# Side-chain replacements in a minibinder against an IS1595 family transposase

The starting design was a helical, 71-residue minibinder set against an IS1595 family transposase from Bacteroidota.

Target sequence: MFQGISASEFRRRFETDHDCRHFLHQSKWGTGYKCRRCGHGQFWKGRTALHARCKNCDYDESVTAYTIFHKSHMRLVKAFAITYQLTRVEEVSALQLAGLFRINFQSALLMKKKVIGVYELASGRKICGPKIRPLKIVV

Starting binder: DEFMDINIAFEENPEIQALIKELLEKGILSEHELRILSLQTAAKYIKEYSPQEIAEIYIKILKAYLEENNQ

The two are predicted to dock like this:
């Protein structure tokens, strides 16, 4: 999802929740729209400018629907940042994520499960690779 | 976001980037191992230190890896 993006490039691209929503809009529908209810190929702007409302059946889809960000309790910018770090170091623990991003453990665990699940579906393999082993820190 | 600030501080630090390049060229640490090490360093110190201070700690850690593996 964010492969090869530097931390400063990531921050420039995803400064606001609107930036994140715009990215999801383009990612979901930039190459073509298909209504999830009826299969129609065209949409109006829906409840907001970034919703897609089907021209045929009026089903109104948000940009976060059918993504790992659906009904997230955290700000979308933070959810994107967590996802970015998981794509770089998939082995990071939920406890480490909680401390690094100052979120509760259950939120970190849920977010990690969602991201890893997408990665496993995309790769066709289960992530059972090496666990994070502490590297020596001299200080 | 403090952790993103730390990542950017590492990216923008020329000494860190030079040390990373040398560690990679010498095969002492892989790119993935360096990502793990940076994350571990941030996780250990994020509550006590600023991003710039953590960058200096990371420099010391990277130098220690070079010295230990320089024979």
């Amino acid at each position: 999802m964010f492969q090869g993006i530097s931390a400063s490039e990531f921050r420039r691209r995803f400064e606001t929740d609107h930036d994140c929503r715009h990215f999801l809009h383009q990612s979901k529908w930039g190459t073509g729209y298909k209504c999830r209810r009826c299969g129609h190929g065209q949409f109006w702007k829906g409840r907001t400018a970034l919703h897609a409302r089907c021209k045929n059946c009026d089903y109104d889809e948000s940009v976060t629907a059918y993504t790992i960000f659906h009904k997230s309790h955290m700000r979308l910018v933070k959810a994107f940042a967590i996802t970015y770090q998981l794509t770089r170091v998939e082995e990071v623990s939920a406890l480490q994520l909680a401390g690094l991003f100052r979120i509760n453990f259950q939120s970190a665990l849920l977010m990690k499960k969602k991201v890893i699940g997408v990665y496993e579906l995309a790769s066709g393999r289960k992530i059972c690779g090496p666990k994070i082993r502490p590297l020596k820190i001299v200080v | 976001d403090e952790f993103m600030d730390i990542n950017i501080a590492f990216e923008e630090n020329p000494e860190i980037q030079a040390l990373i390049k040398e560690l990679l060229e010498k095969g002492i640490l892989s790119e993935h191992e360096l990502r793990i090490l940076s994350l571990q360093t941030a996780a250990k110190y994020i509550k006590e230190y600023s991003p710039q201070e953590i960058a200096e700690i990371y420099i010391k850690i990277l130098k220690a890896y070079l010295e230990e593996n320089n024979q």

Target residues are marked as such below, and all others belong to the binder. Helix 1 placed M4 against target A7, F10, A81 and Y84, and F3 against target Q85, L100 and F101, while E2 and D5 formed salt bridges with target R102 and R11. Helix 3 crossed a hydrophobic surface including target V89, V92, L100 and I132. Helix 4 lay along the target's C-terminal loop.

All structures here, and every gain, loss or neutral effect, are computational estimates rather than measurements. Each variant was compared with the parent sequence, meaning the best design up to that point, and its replacements were carried forward only where stated.

## A to V at position 43, I to L at 57, I to V at 61

With these three replacements, predicted binding improved. In helix 3, A43 had touched only target L100, whereas the larger valine also reached target Q96. In helix 4, L57 kept the contact with target V139, while V61 lost its own but stayed against target I137. The extra packing at 43 may have helped, though its effect was not isolated. All three entered the parent sequence.

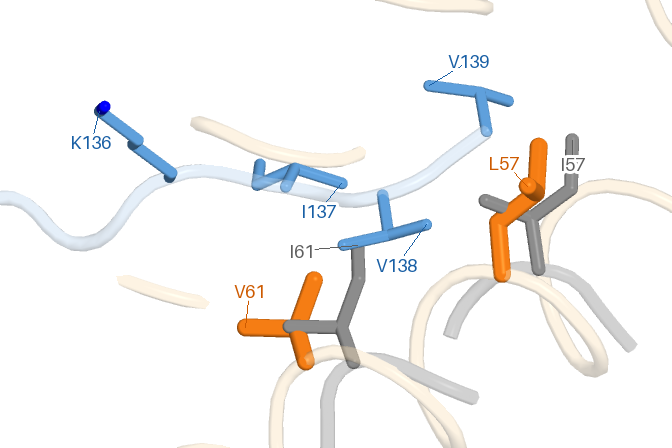
I to V at 61 and I to L at 57 beside target K136 through V139, with old side chains gray, new ones orange and target residues blue. Throughout, dashed lines are the polar contacts of just the one model drawn; the text follows the consensus of the predictions, so the two can differ.

## E to D at position 12, K to S at 44, Y to H at 49

Introducing these replacements decreased the binder's predicted affinity. Either acid at 12 only grazed target S8, serine lost K44's faint contact with target I137, and loop position 49 had no lasting partner either way. Elsewhere, L57 came away from target V139, so the cost may have been indirect.

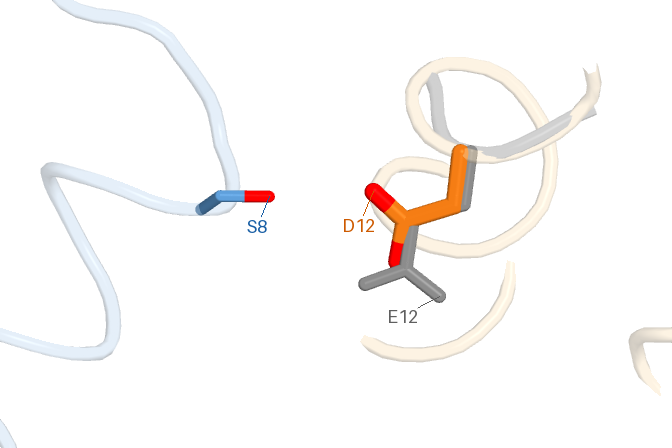
E to D at 12 near target S8.

## I to E at position 8, H to N at 32, K to L at 60

With this set, the binder was predicted to hold the target far less firmly, and it could not be placed reliably. I8 had rested on target A7, S8 and R11, H32 had hydrogen-bonded to target E91, and K60 had brushed target V138. Putting a charge at the packed position 8 or disturbing the histidine's bond could each have been costly.

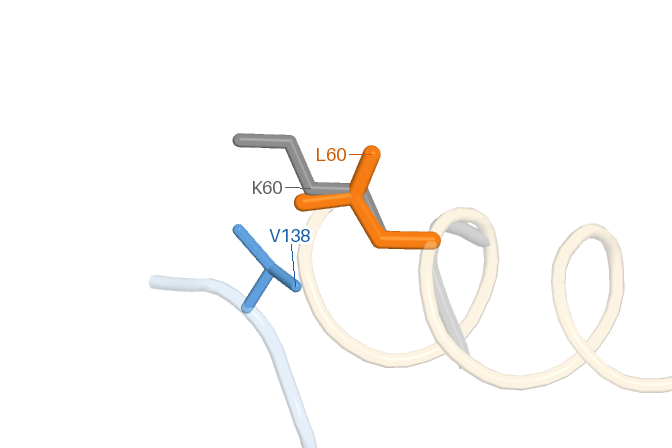
K to L at 60 near target V138, with the variant overlaid on the parent's pose.

## E to V at position 33, K to G at 44, Y to M at 45

So here's the deal with this helix 3 variant: it was predicted to bind far worse. No dependable arrangement emerged. E33 had leaned on target I132, while K44 and Y45 had only skimmed the target's C-terminal loop. Glycine tends to destabilize helices, so the damage may have involved the binder's own fold.

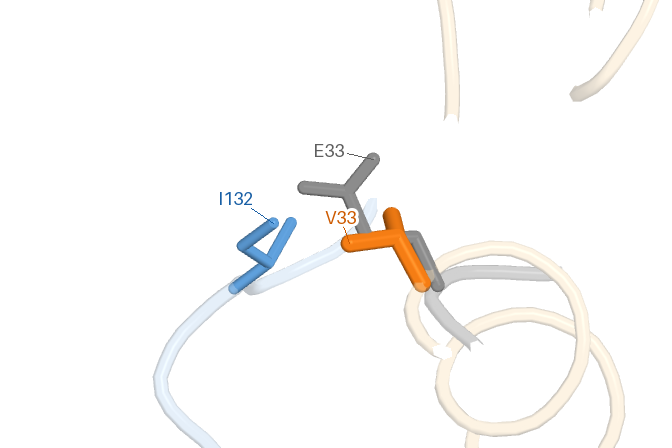
E to V at 33 beside target I132.

## L to N at position 39, A to Y at 42, Y to I at 45

With these replacements, computed binding weakened sharply, leaving the binder's placement uncertain. L39 had sat at the centre of the helix 3 interface, among target Q85, V89, V92 and L100. Polar asparagine probably suited that mostly greasy patch poorly, and tyrosine at 42 may have crowded target L100. Y45 had been peripheral.

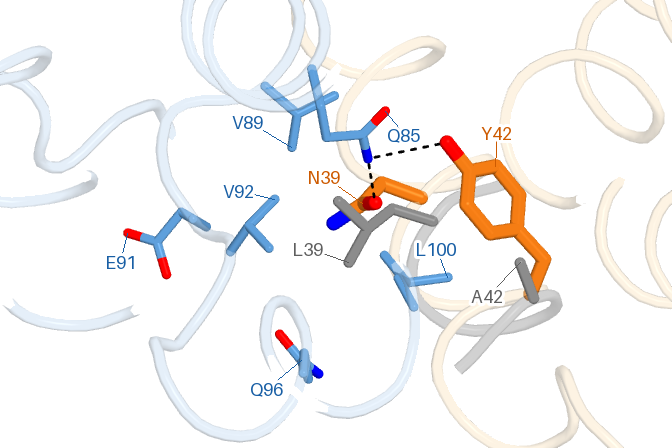
L to N at 39 and A to Y at 42, with target Q85, V89, V92 and L100.

## N to L at position 7

Introducing leucine here in helix 1 increased predicted affinity. Asparagine had hardly reached target A7 and Q85, but leucine settled against target A7 and R88. Arginine has a hydrocarbon stem, which plausibly made it a good neighbour for leucine. S38 also gained a hydrogen bond to target R88 and I36 met target V89, although E11 and H32 lost some packing. L7 was kept.

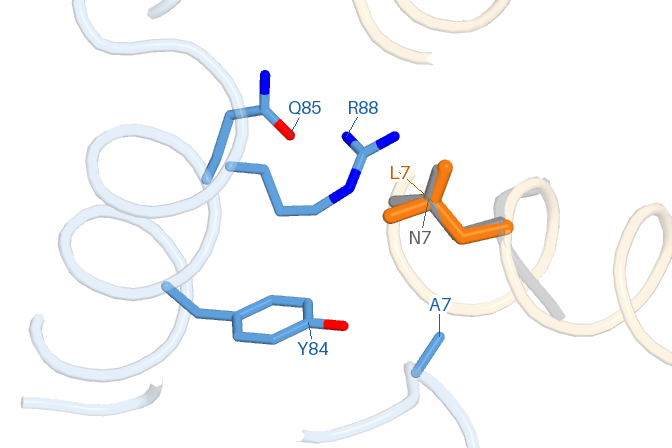
N to L at 7 among target A7, Y84, Q85 and R88.

## Y to F at position 65

With phenylalanine here in helix 4, the modelled binder held the target about as firmly. Tyrosine had touched target L135 and hydrogen-bonded to the backbone of target K136. Phenylalanine, which lacks the hydroxyl, kept neither contact, suggesting that they added little.

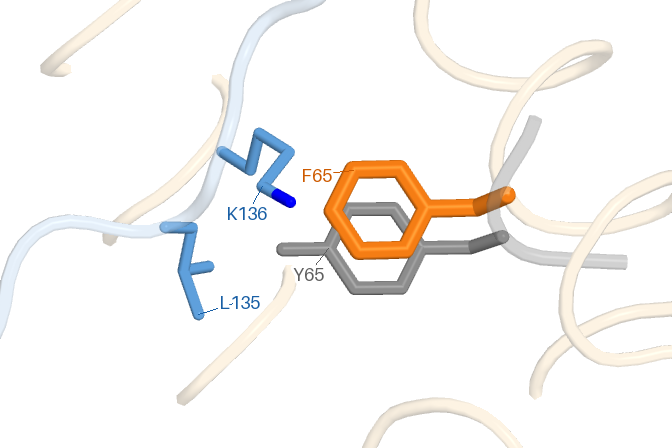
Y to F at 65 near target L135 and K136.

## F to Y at position 3, S to Q at 38, Y to F at 65

This variant was predicted to bind better. Y3 preserved the ring's packing against target Q85, L100 and F101 and added hydrogen bonds to target Q85 and R88. Q38 bonded to target R88 as serine had, F65 only grazed target R133, and E33 picked up target I132. The new hydroxyl at 3 is an appealing explanation, but it was not tested alone. All three were carried forward.

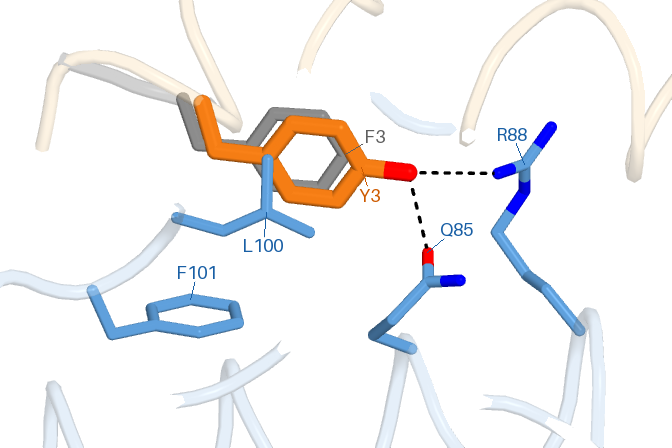
F to Y at 3 with target Q85, R88, L100 and F101.

## I to F at position 8

With this helix 1 replacement, predicted binding weakened. The ring still met target S8 and R11, but both it and M4 lost contact with target A7. The bulkier side chain may have kept the helix from seating closely.

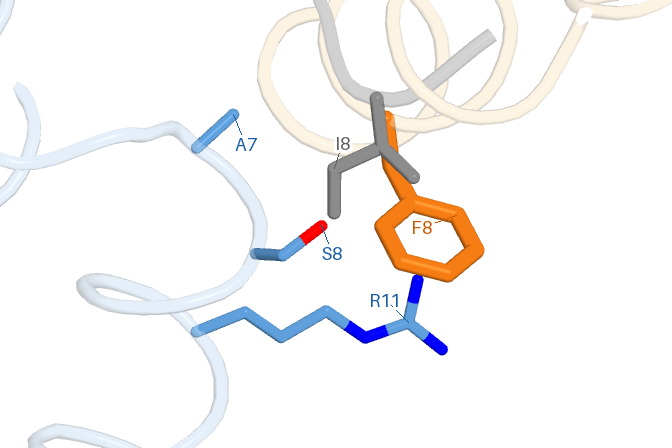
I to F at 8 beside target A7, S8 and R11.

## Q to G at position 38, V to A at 43, F to Y at 65

Introducing this trio lowered computed affinity. Glycine gave up the hydrogen bond to target R88, and alanine no longer reached target Q96. R35 also lost its bond to the backbone of target R88. Y65 regained target L135, apparently too little to offset the losses along helix 3.

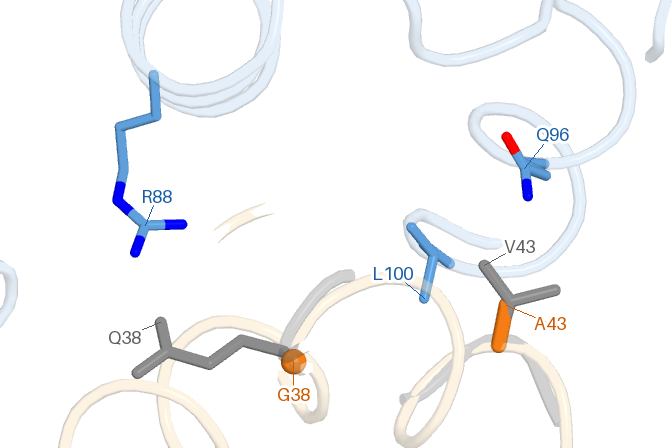
V to A at 43 and Q to G at 38, with target R88, Q96 and L100.

## M to D at position 4, I to W at 36, L to M at 39

With these replacements, the binder was expected to hold the target much less firmly, and no trustworthy complex resulted. M4 had filled the site around target F10 and Y84, I36 had bridged target V89 and I132, and L39 had covered target V89, V92 and L100. Burying aspartate or accommodating tryptophan could each explain the drop.

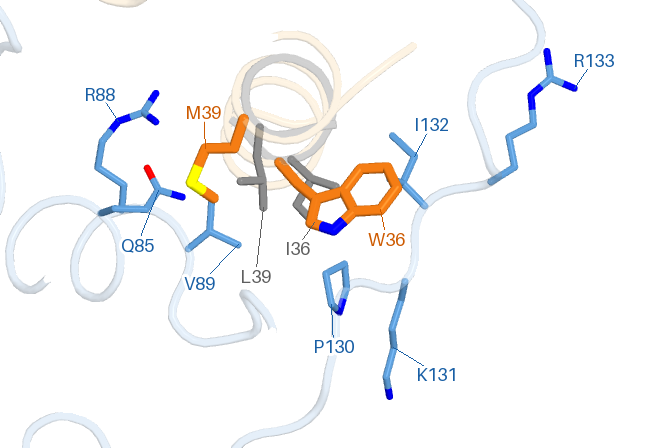
I to W at 36 and L to M at 39, overlaid on the parent's pose near target R88, V89 and I132.

## Y to H at position 3

So here's the deal with the histidine variant: predicted binding stayed about the same. H3 retained the packing against target Q85, L100 and F101 and the hydrogen bond to target Q85, though not the one to target R88. A smaller polar ring seemed sufficient, but the parent sequence kept Y3.

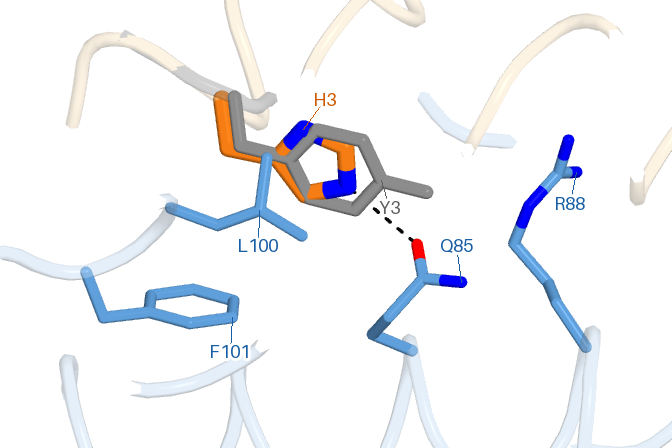
Y to H at 3 with target Q85, R88, L100 and F101.

## N to S at position 70

With serine here, computed binding held steady. Neither side chain made lasting contact with the target from this spot in the binder's tail, consistent with the neutral result.

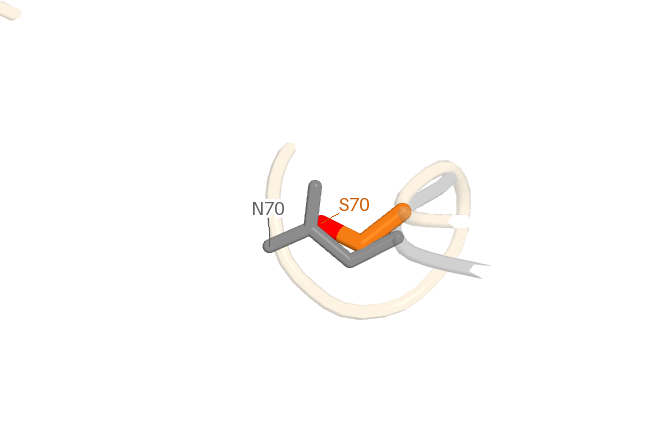
N to S at 70, with the old binder overlaid on the new pose and no target residue near enough to draw.

## M to L at position 4, D to E at 5, E to Y at 11

Introducing these helix 1 replacements greatly decreased predicted affinity. L4 kept most of methionine's neighbours, trading target A81 for target R11, and E5 preserved the salt bridge. Y11, however, merely rested on target S6, whereas glutamate had hydrogen-bonded to target S8 and to the backbone of target A7 and S8. A carboxylate suits the exposed amides at the start of a helix, making its loss the likeliest cause, though an unproven one.

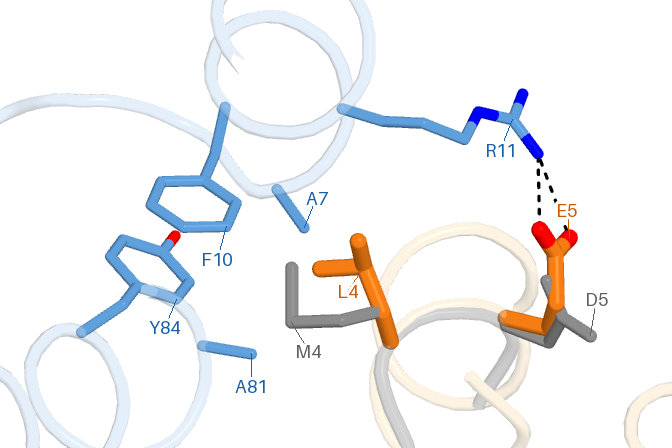
M to L at 4 and D to E at 5 among target A7, F10, R11, A81 and Y84.

## V to A at position 43, I to N at 46, Y to N at 49

With this combination, the modelled binder held the target less firmly. Alanine again lost target Q96. In the following loop, I46 had lain against target L100, while asparagine only skimmed target G99, L100 and R102. Position 49 remained without a partner. Thinner hydrophobic cover around target L100 probably contributed.

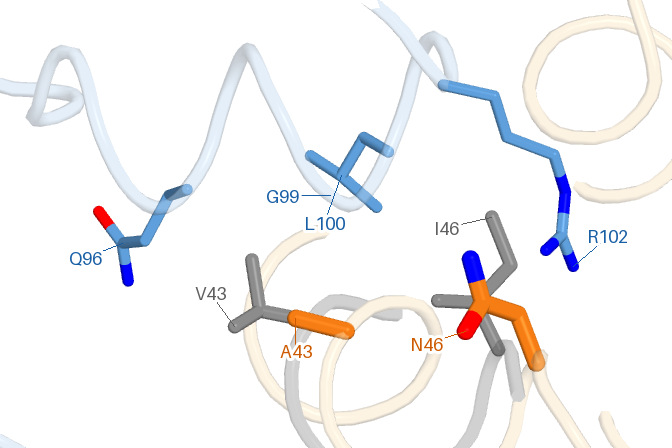
I to N at 46 and V to A at 43 near target Q96, G99, L100 and R102.

## L to F at position 37

This helix 3 variant was predicted to bind worse. Leucine had contacted target I132, but the ring lay against target R133 and L135 instead, and E33 lost target I132 too. The new contacts apparently did not make up for the old ones.

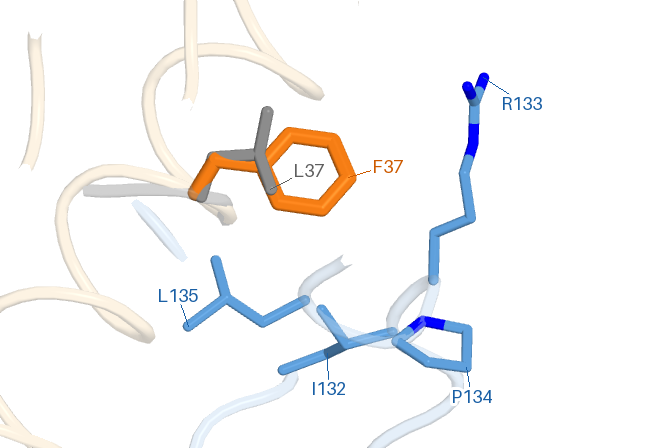
L to F at 37 beside target I132 through L135.

## D to Q at position 1, Y to M at 3, Q to I at 38

With these replacements, predicted binding weakened. Position 1 was marginal either way. M3 still covered target L100 and F101 but lost target Q85, and neither M3 nor I38 hydrogen-bonded to target R88. Hydrophobic side chains seemed poor substitutes along this polar edge.

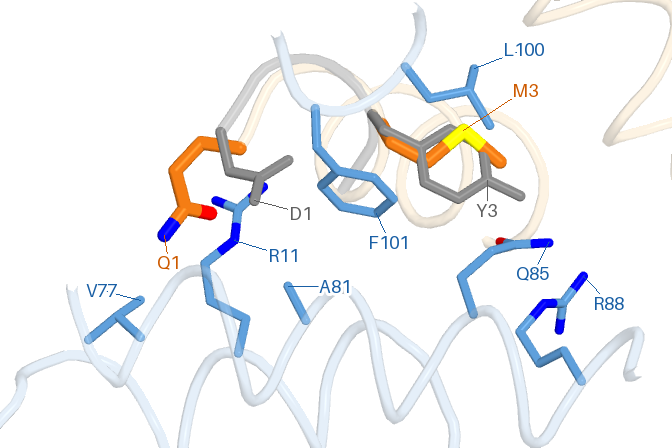
Y to M at 3 and D to Q at 1, with target R11, Q85, R88, L100 and F101.

## The resulting design and what the target wants

The best design was the variant that combined Y3, Q38 and F65 with the earlier L7, V43, L57 and V61. It was predicted to bind far better than the start, with a confidently modelled interface.

Final binder: DEYMDILIAFEENPEIQALIKELLEKGILSEHELRILQLQTAVKYIKEYSPQEIAELYIKVLKAFLEENNQ

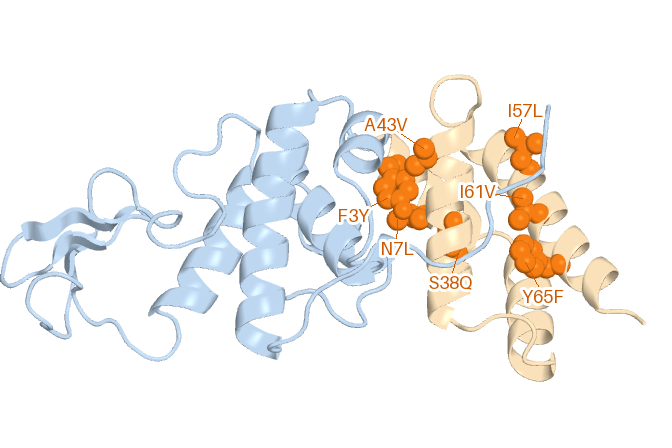
The final complex, with the target pale blue, the binder pale orange and side chains that differ from the start as orange spheres.

On helix 1, the predictions favored a hydrogen-bonding ring at 3 beside target Q85, leucine at 7 against target R88, and isoleucine over phenylalanine at 8. Less directly, they supported methionine at 4 in the site around target F10 and Y84, and glutamate at 11 by target A7 and S8. The acids at 2 and 5 remained paired with target arginines.

On helix 3 and the next loop, they favored aliphatic side chains at 36, 37, 39, 43 and 46 over target V89, V92, L100 and I132, plus a polar partner for target R88 at 38. Of these, only 37 was tested alone. Positions 65 and 70 tolerated the conservative replacements tried.

The predictions argued against phenylalanine at 8 or 37. From the combined replacements, they also discouraged charged or polar residues at the packed hydrophobic positions, glycine in helix 3, and giving up the hydrogen bonds of E11.